Shaping a minibinder against ribonuclease H

A methionine at the very start of the target's chain, with a flexible, nonpolar side chain and an accessible backbone, was the most distinctive residue of this site. The target was ribonuclease H from Bacillales, and the binder was a helical minibinder of 76 residues. Nothing was measured in a laboratory: structures and outcomes alike were computed.

Target sequence: MLEIYIDGATLGENGKSAASFIAKNKHVCIEGYTYIGEASNHEAEFHALLFALTTLKDNYQSEILSIRSDSQIVVDTVEKAYTKNSTFLKYYDAIKELMGYFPHVFIKWIPDKENKRADALARKGLLTETTVIQSCS

Starting design: MDDDYREIYRYLSANFDEILDRLAELNGVRFSAADRAYLRSRLDRAADDESAFEDFASDELQEYIRKLKREQAAAA

Folding the sequences together gives this model.
């Protein structure tokens, strides 16, 4: 099982955006950030989930995932398997495909004060405009 | 005392054969009746022990699957 924290960051309303994840258990700690270009902050939050699942599917397909997000829209969309927003639905369709690479994926909401490290990583993606995946420091 | 671990444990306990079926497909392994009984007994031991559940979910299950991959690849 992996415990995962995800976050998105956006400059202004629809400016430069980035996404991050932290995936950890007793034996493993992997973190990453990626620059995603111009997006809304809601889209950046969906991208964070896509980024985590895409990164983990190749080497961690045996792991049950326990994902934490401070985005109520992401958590609600994934739990309900539904959204009225056509843009968010496209993100959800991709997320649903990626979740099929794992035996099961749990998701829950957490307050932003409990997600500060993932926030800091997403902002590093904004500053660097790069993609980095590394062992946790 | 993490409520997340209790919720995950309950789901795994209730759906364990389905989880093993998915793990078998994803990893290209087969779980015998003996494998399933053994892994179930290890999960059940963790029912009220967060440390034992973490050891099972993060270590024992993954190590067991790696063992089966080696054994079944050698038999092919």

In the starting model, the binder's first helix laid I8, Y11, L12, I19, R22, L23 and L26 across a largely nonpolar surface that included target M1, I64, P103, H104 and F106, while binder D4 paired with target R68 and K108. The third helix met the backbone of target M1 and the more polar stretches around target K26 and S62.

Step 1. Per the model, N27T with Q62S probably left recognition of the target intact. In the first helix, threonine exchanged the asparagine's hydrogen bond to target S62 for simple contact. In the third, the new serine lost the glutamine's bond to the backbone of target S62 but bonded to target E63. Losses and gains may have balanced, and the starting design was retained.

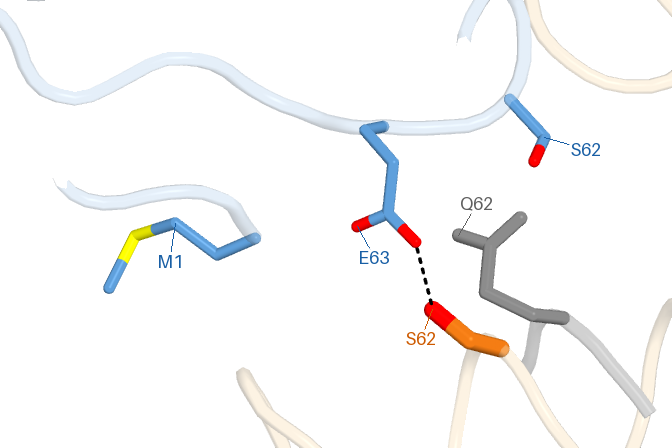
Binder Q62S near target M1, S62 and E63, with the old side chain gray, the new one orange and target residues blue. Each close-up shows one of several predicted models, with close polar atoms joined by dashes; only those that persist from model to model count as bonds in the text.

Step 2. Swapping in I8V and R22W was predicted to make a far weaker binder. In the first helix, I8 had rested on target M1 and F106, and R22 on target P103; the variant could not be placed reliably. Valine may have left a gap, or tryptophan may have crowded the proline's loop, but the effects could not be separated. Both were discarded.

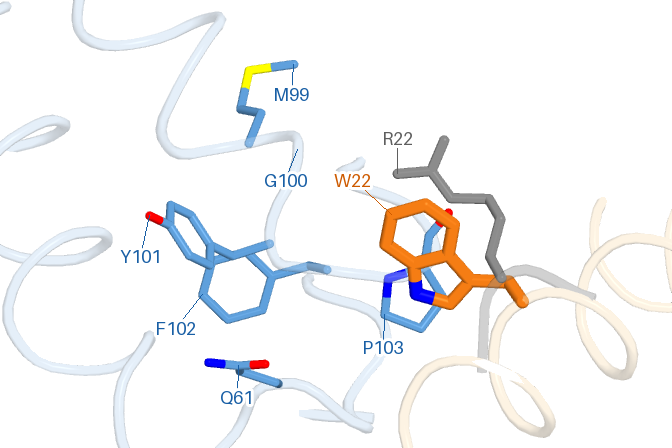
Binder R22W beside target Q61 and the stretch from M99 to P103.

Step 3. D4E with S51D was expected to leave the complex essentially unchanged. The longer acid in the first helix preserved the salt bridges to target R68 and K108 and added a hydrogen bond to target S66. Binder position 51, in the third helix, had no lasting contact with the target as either serine or aspartate. Neither replacement was kept.

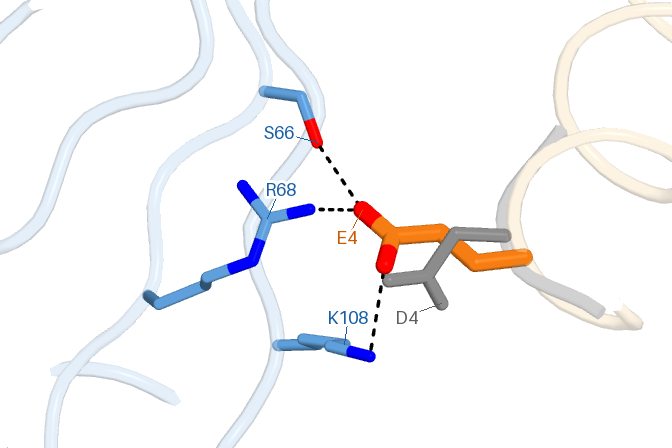
Binder D4E with target S66, R68 and K108.

Step 4. According to the model, R22K probably made little difference to recognition. Lysine lay against target P103 as arginine had, and also hydrogen-bonded to the backbone of target G100. Both side chains carry a positive tip on a long aliphatic stem, which may explain why they were interchangeable. Arginine stayed.

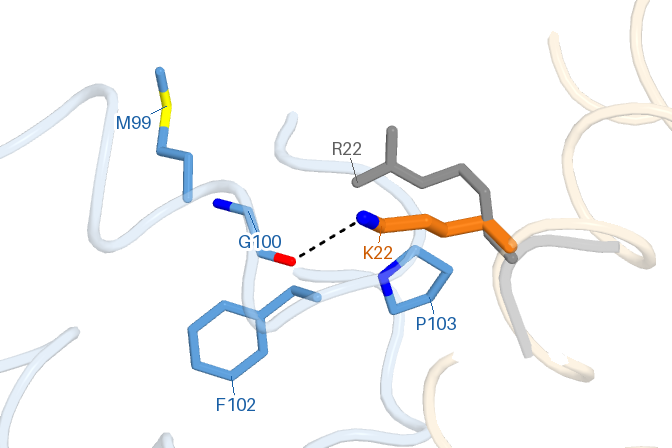
Binder R22K with target M99, G100, F102 and P103.

Step 5. Introducing D4E alone gave a binder predicted to be about as good as before. Glutamate again reached target S66 while holding target R68 and K108. Either acid apparently satisfied this basic patch, and the added hydrogen bond may only have repaid the cost of ordering a longer side chain. Aspartate was retained.

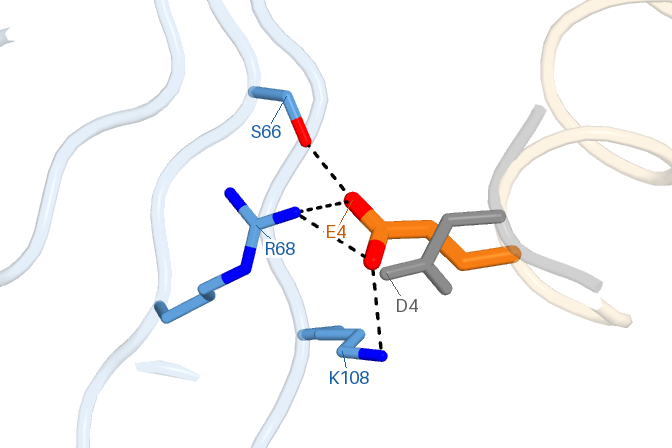
Binder D4E beside the target's S66, R68 and K108.

Step 6. The pair R22K and E54F was expected neither to strengthen nor to weaken the complex. Lysine repeated its bond to the backbone of target G100. In the third helix, E54 had only grazed target K26, whereas phenylalanine settled against target M1 and E3. The added contact brought no evident benefit, and the pair was set aside.

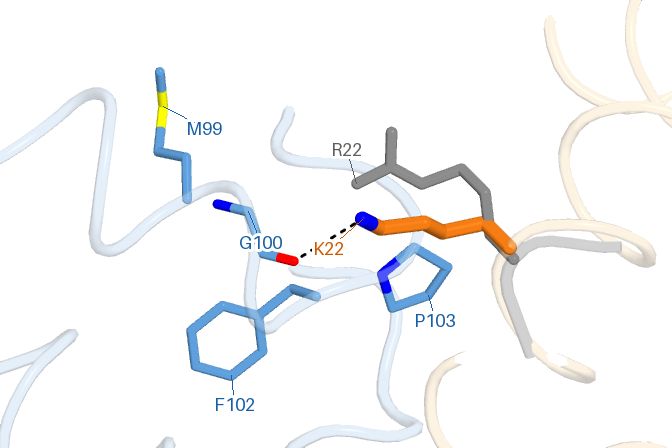
Binder R22K near the target's G100 and P103.

Step 7. Per the model, F53Q probably impaired recognition of the target. This third-helix phenylalanine had made only glancing contact with target M1, yet with glutamine the binder's placement became uncertain. So small a contact hardly explained the loss; the ring may have supported the binder's own fold. Phenylalanine stayed.

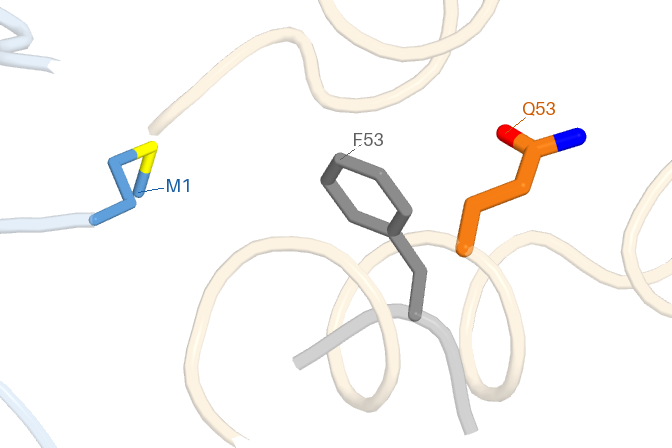
Binder F53Q with target M1.

Step 8. Swapping in Y5F was predicted to leave an equally good binder. The first-helix tyrosine had no persistent partner on the target, while phenylalanine leaned on target M1. An aromatic ring is a natural neighbour for methionine, but this contact seemed to add little, and the replacement was not adopted.

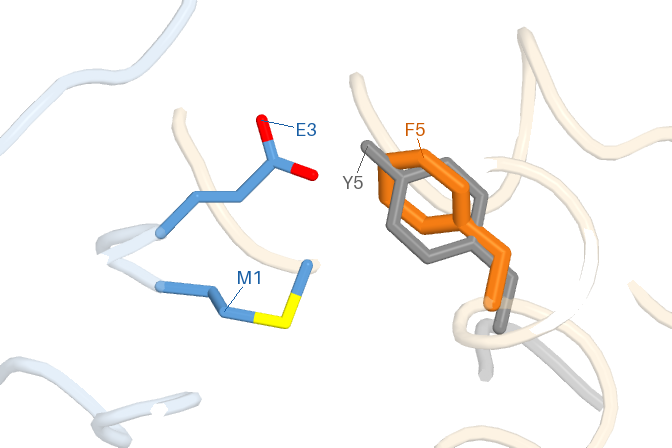
Binder Y5F with target M1 and E3.

Step 9. L12K with S58T was expected to weaken the complex greatly. Binder L12, in the first helix, had covered target I64, and S58, in the third, had touched target N25. No dependable arrangement emerged afterwards. Forcing a charge against isoleucine was a plausible cause, although the branched threonine could have contributed. Both were dropped.

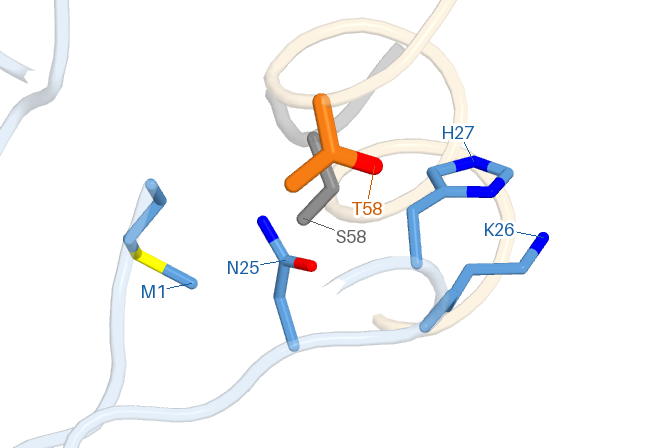
Binder S58T, laid onto the earlier design's pose, with target M1, N25, K26 and H27.

Step 10. By the model's account, R22T with A57Y probably impaired recognition. Binder R22 had lain along target P103, and A57, in the third helix, had formed a backbone-to-backbone hydrogen bond with target M1. The variant had no well-defined position. Threonine may have been too short to cover the proline, or tyrosine too bulky for the backbones to meet. Neither was kept.

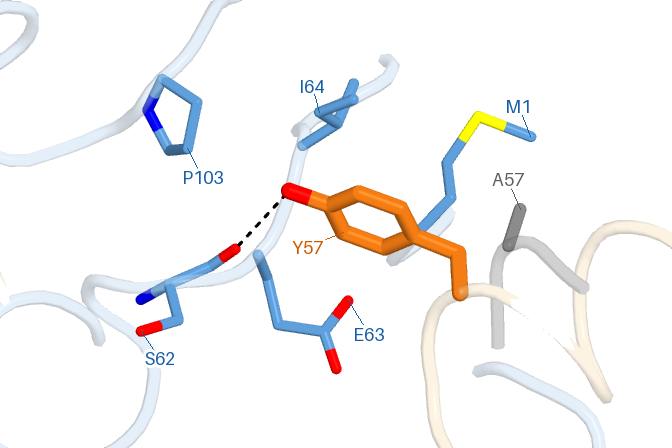
Binder A57Y among target M1, S62, E63, I64 and P103.

Step 11. Introducing L23K was predicted to make a much weaker binder. The first-helix leucine had nestled against target S62 and P103, and with lysine the model could not settle on a binding geometry. Since this replacement came alone, it suggested that the spot favored a nonpolar side chain and offered a charge little compensation. The starting design remained the best design so far.

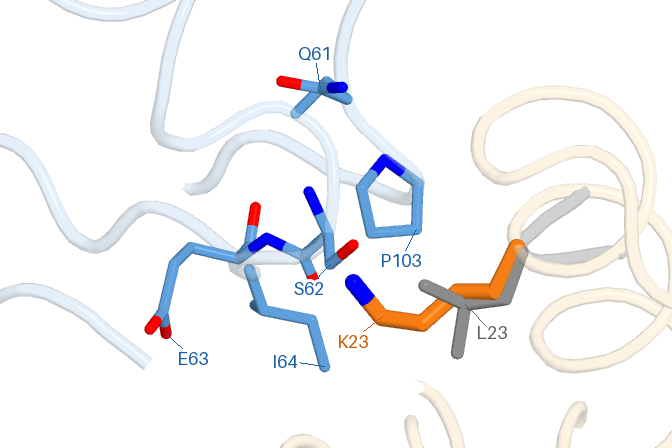
Binder L23K, superimposed on the earlier design's pose, with target Q61 to I64 and P103.

Step 12. A57L with S58D was expected to strengthen the complex greatly. Leucine preserved the backbone hydrogen bond to target M1 and added side-chain packing against it. Aspartate touched target N25, as serine had, but also bonded to the backbone of target M1 and lay against target K26, whose positive charge should suit an acid. Elsewhere, binder N27 relaxed from a hydrogen bond to simple contact with target S62, while binder Q62 gained a bond to that serine. A fuller grip on the methionine plausibly explained the gain, though the credit belonged to the pair. This became the best design so far.

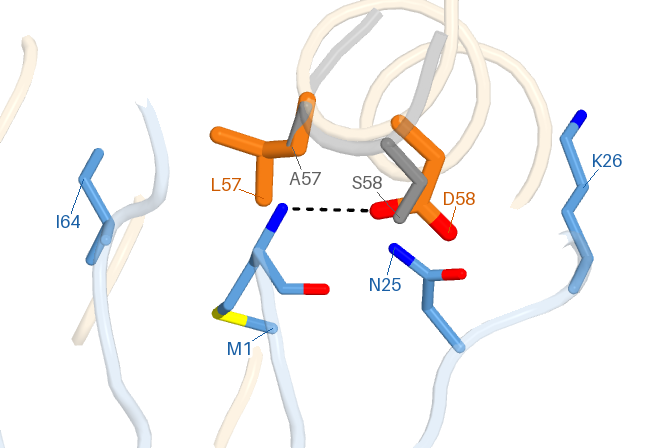
Binder A57L and S58D with target M1, N25, K26 and I64.

Step 13. Per the model, L12E with D59P probably impaired recognition severely. In the best design so far, L12 touched target I64 and F106, while D59, in the third helix, made a salt bridge to target K26 and a hydrogen bond to target H27. The variant could not be positioned with any certainty. A charge on a nonpolar patch, the loss of polar partners or a helix distorted by proline could each have been responsible. Both replacements were rejected.

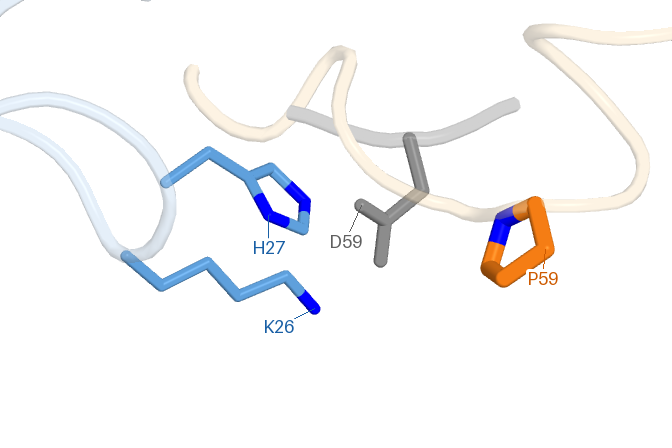
Binder D59P, laid onto the earlier design's pose, with target K26 and H27.

Step 14. Swapping in L57V was predicted to leave a far weaker binder. Valine retained both the backbone bond and the packing with target M1, and the only contact lost was between binder N27 and target S62. The contacts did not explain so large a fall. Valine is shorter and branches next to the backbone, so it may have fitted the methionine or its own helix less well. Leucine stayed.

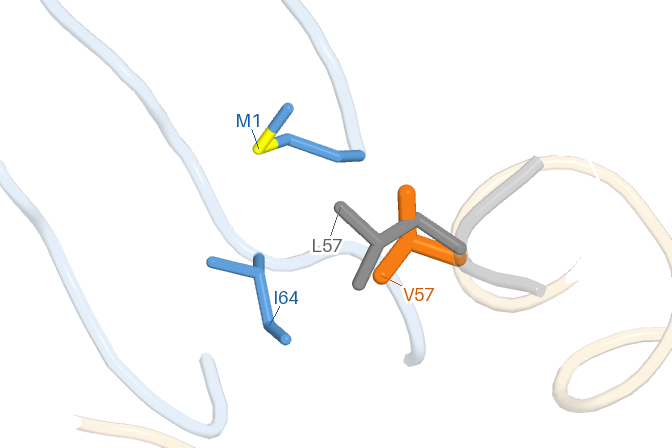
Binder L57V with target M1 and I64.

Step 15. D4E with D58Y was expected to weaken the complex sharply. Glutamate kept target K108 and added target S66 and R68. Tyrosine touched target M1, E3 and N25 and hydrogen-bonded to that glutamate, but gave up the aspartate's bond to the target M1 backbone and its contact with target K26. Binder Y5 also lost the hold it had by then acquired on target M1 and E3, and binder L12 parted from target F106. Because D4E had been neutral in the starting design, D58Y was the likelier cause. Neither was carried forward.

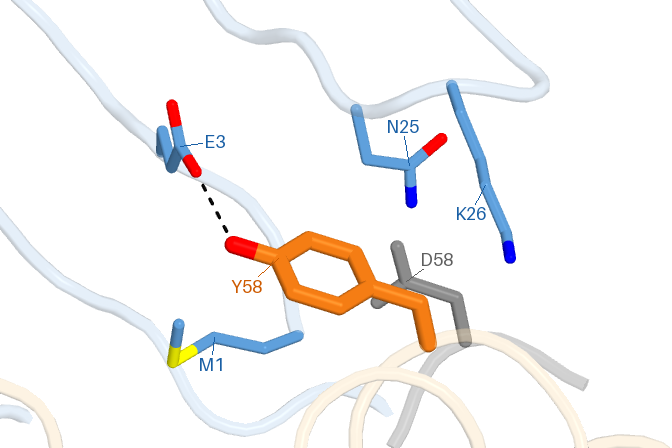
Binder D58Y with target M1, E3, N25 and K26.

Step 16. According to the model, N27Q probably enhanced recognition of the target. Glutamine rested on target S62 just as asparagine had, and binder E54 came into contact with target K26. The longer amide may have let the binder seat itself more comfortably, although the local contacts showed no clear reason. The replacement joined A57L and S58D in the best design so far.

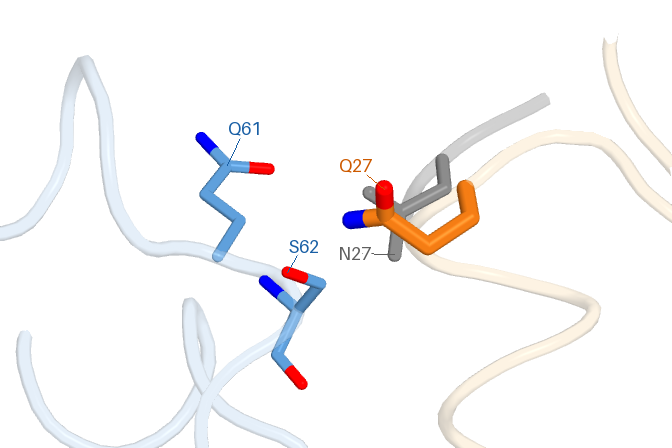
Binder N27Q with target Q61 and S62.

Step 17. Introducing I65H was predicted to make a stronger binder. Both side chains merely brushed target S62 from the third helix. Meanwhile, binder L12 lost contact with target I64 and F106, and binder E54 with target K26. These changes did not account for the improvement, but the variant became the best design so far.

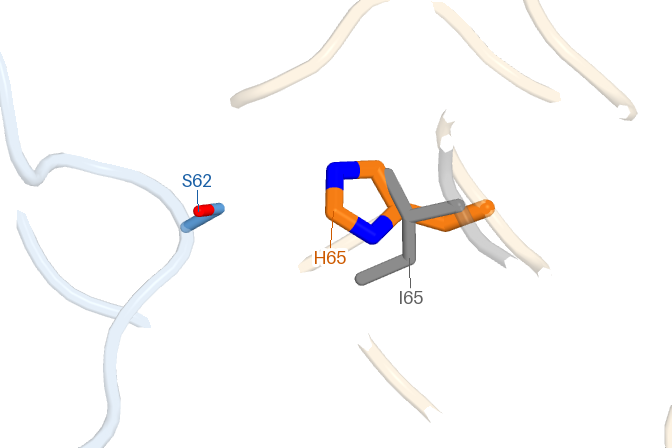
Binder I65H with target S62.

Step 18. V29I was expected to leave the complex much as it was. Neither side chain engaged the target consistently from this binder loop, which probably explained the indifference. Elsewhere, binder H65 settled against target S62, and binder D58 lost a hydrogen bond to the backbone of target K26. Valine was retained.

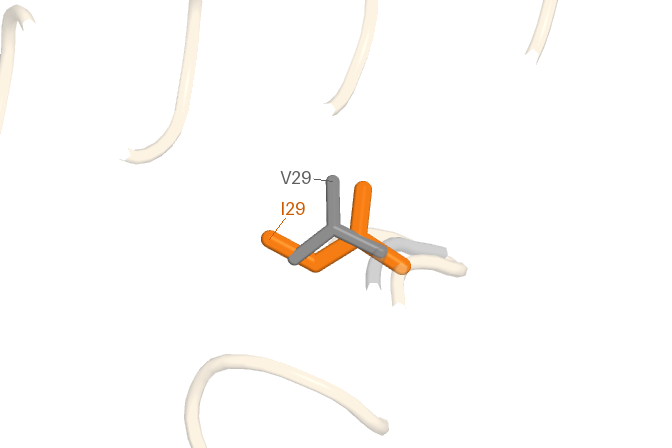
Binder V29I, with no target residue near enough to be drawn.

Step 19. Per the model, L57Y with D59Q probably did great harm to recognition. Binder L57 had held target M1 by backbone and side chain, and D59 had engaged target K26 and H27; afterwards no trustworthy placement was found. Glutamine cannot form the salt bridge, and tyrosine may have been too large, as suspected in step 10, though it was never tried alone. Both were discarded.

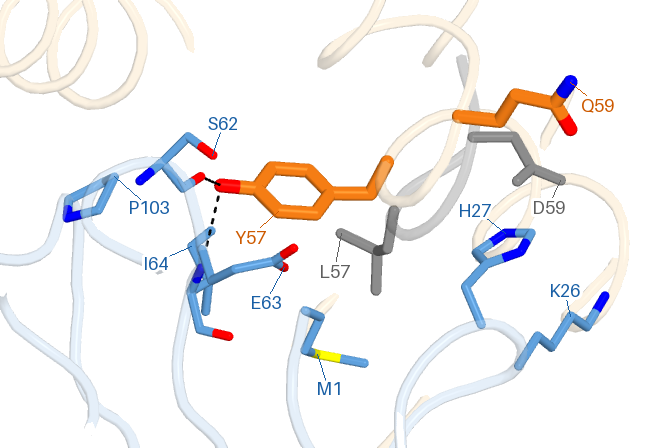
Binder L57Y and D59Q with target M1, K26, H27, S62 to I64 and P103.

The best design overall came from step 17. It carried N27Q, A57L, S58D and I65H, was predicted to be far better than the starting design, and had a confidently modelled interface.

Final design: MDDDYREIYRYLSANFDEILDRLAELQGVRFSAADRAYLRSRLDRAADDESAFEDFLDDELQEYHRKLKREQAAAA

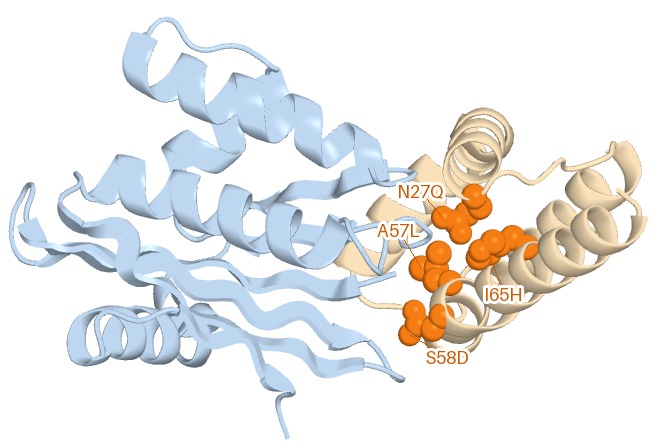
The whole final complex, with the target pale blue, the binder pale orange and side chains that differ from the start as orange spheres.

The predictions favored a binder that held target M1 by both backbone and side chain. Leucine at binder position 57 and aspartate at 58 did this together, with binder Y5 and I8 also touching the methionine. Acids at binder positions 55, 58 and 59 surrounded target K26. Along the first helix, nonpolar or aromatic side chains at 8, 11, 19, 23 and 26 covered the target surface from Y101 to F106, although among these only L23 was tested alone. Near target S62, the model preferred glutamine at binder position 27 and histidine at 65, for reasons the contacts left unclear. Either acid served at binder position 4, opposite target K108, and either arginine or lysine at 22, against target P103.

The predictions disfavored lysine at binder position 23, valine at 57 and glutamine in place of F53. With less certainty, because the replacements came in pairs, they also argued against a charge at 12, tyrosine at 57 or 58, and removal of the acid at 59. An extra contact alone often changed nothing; what the model favored most was a close fit around the target's first residue, with the neighbouring nonpolar cover and charge pairs preserved.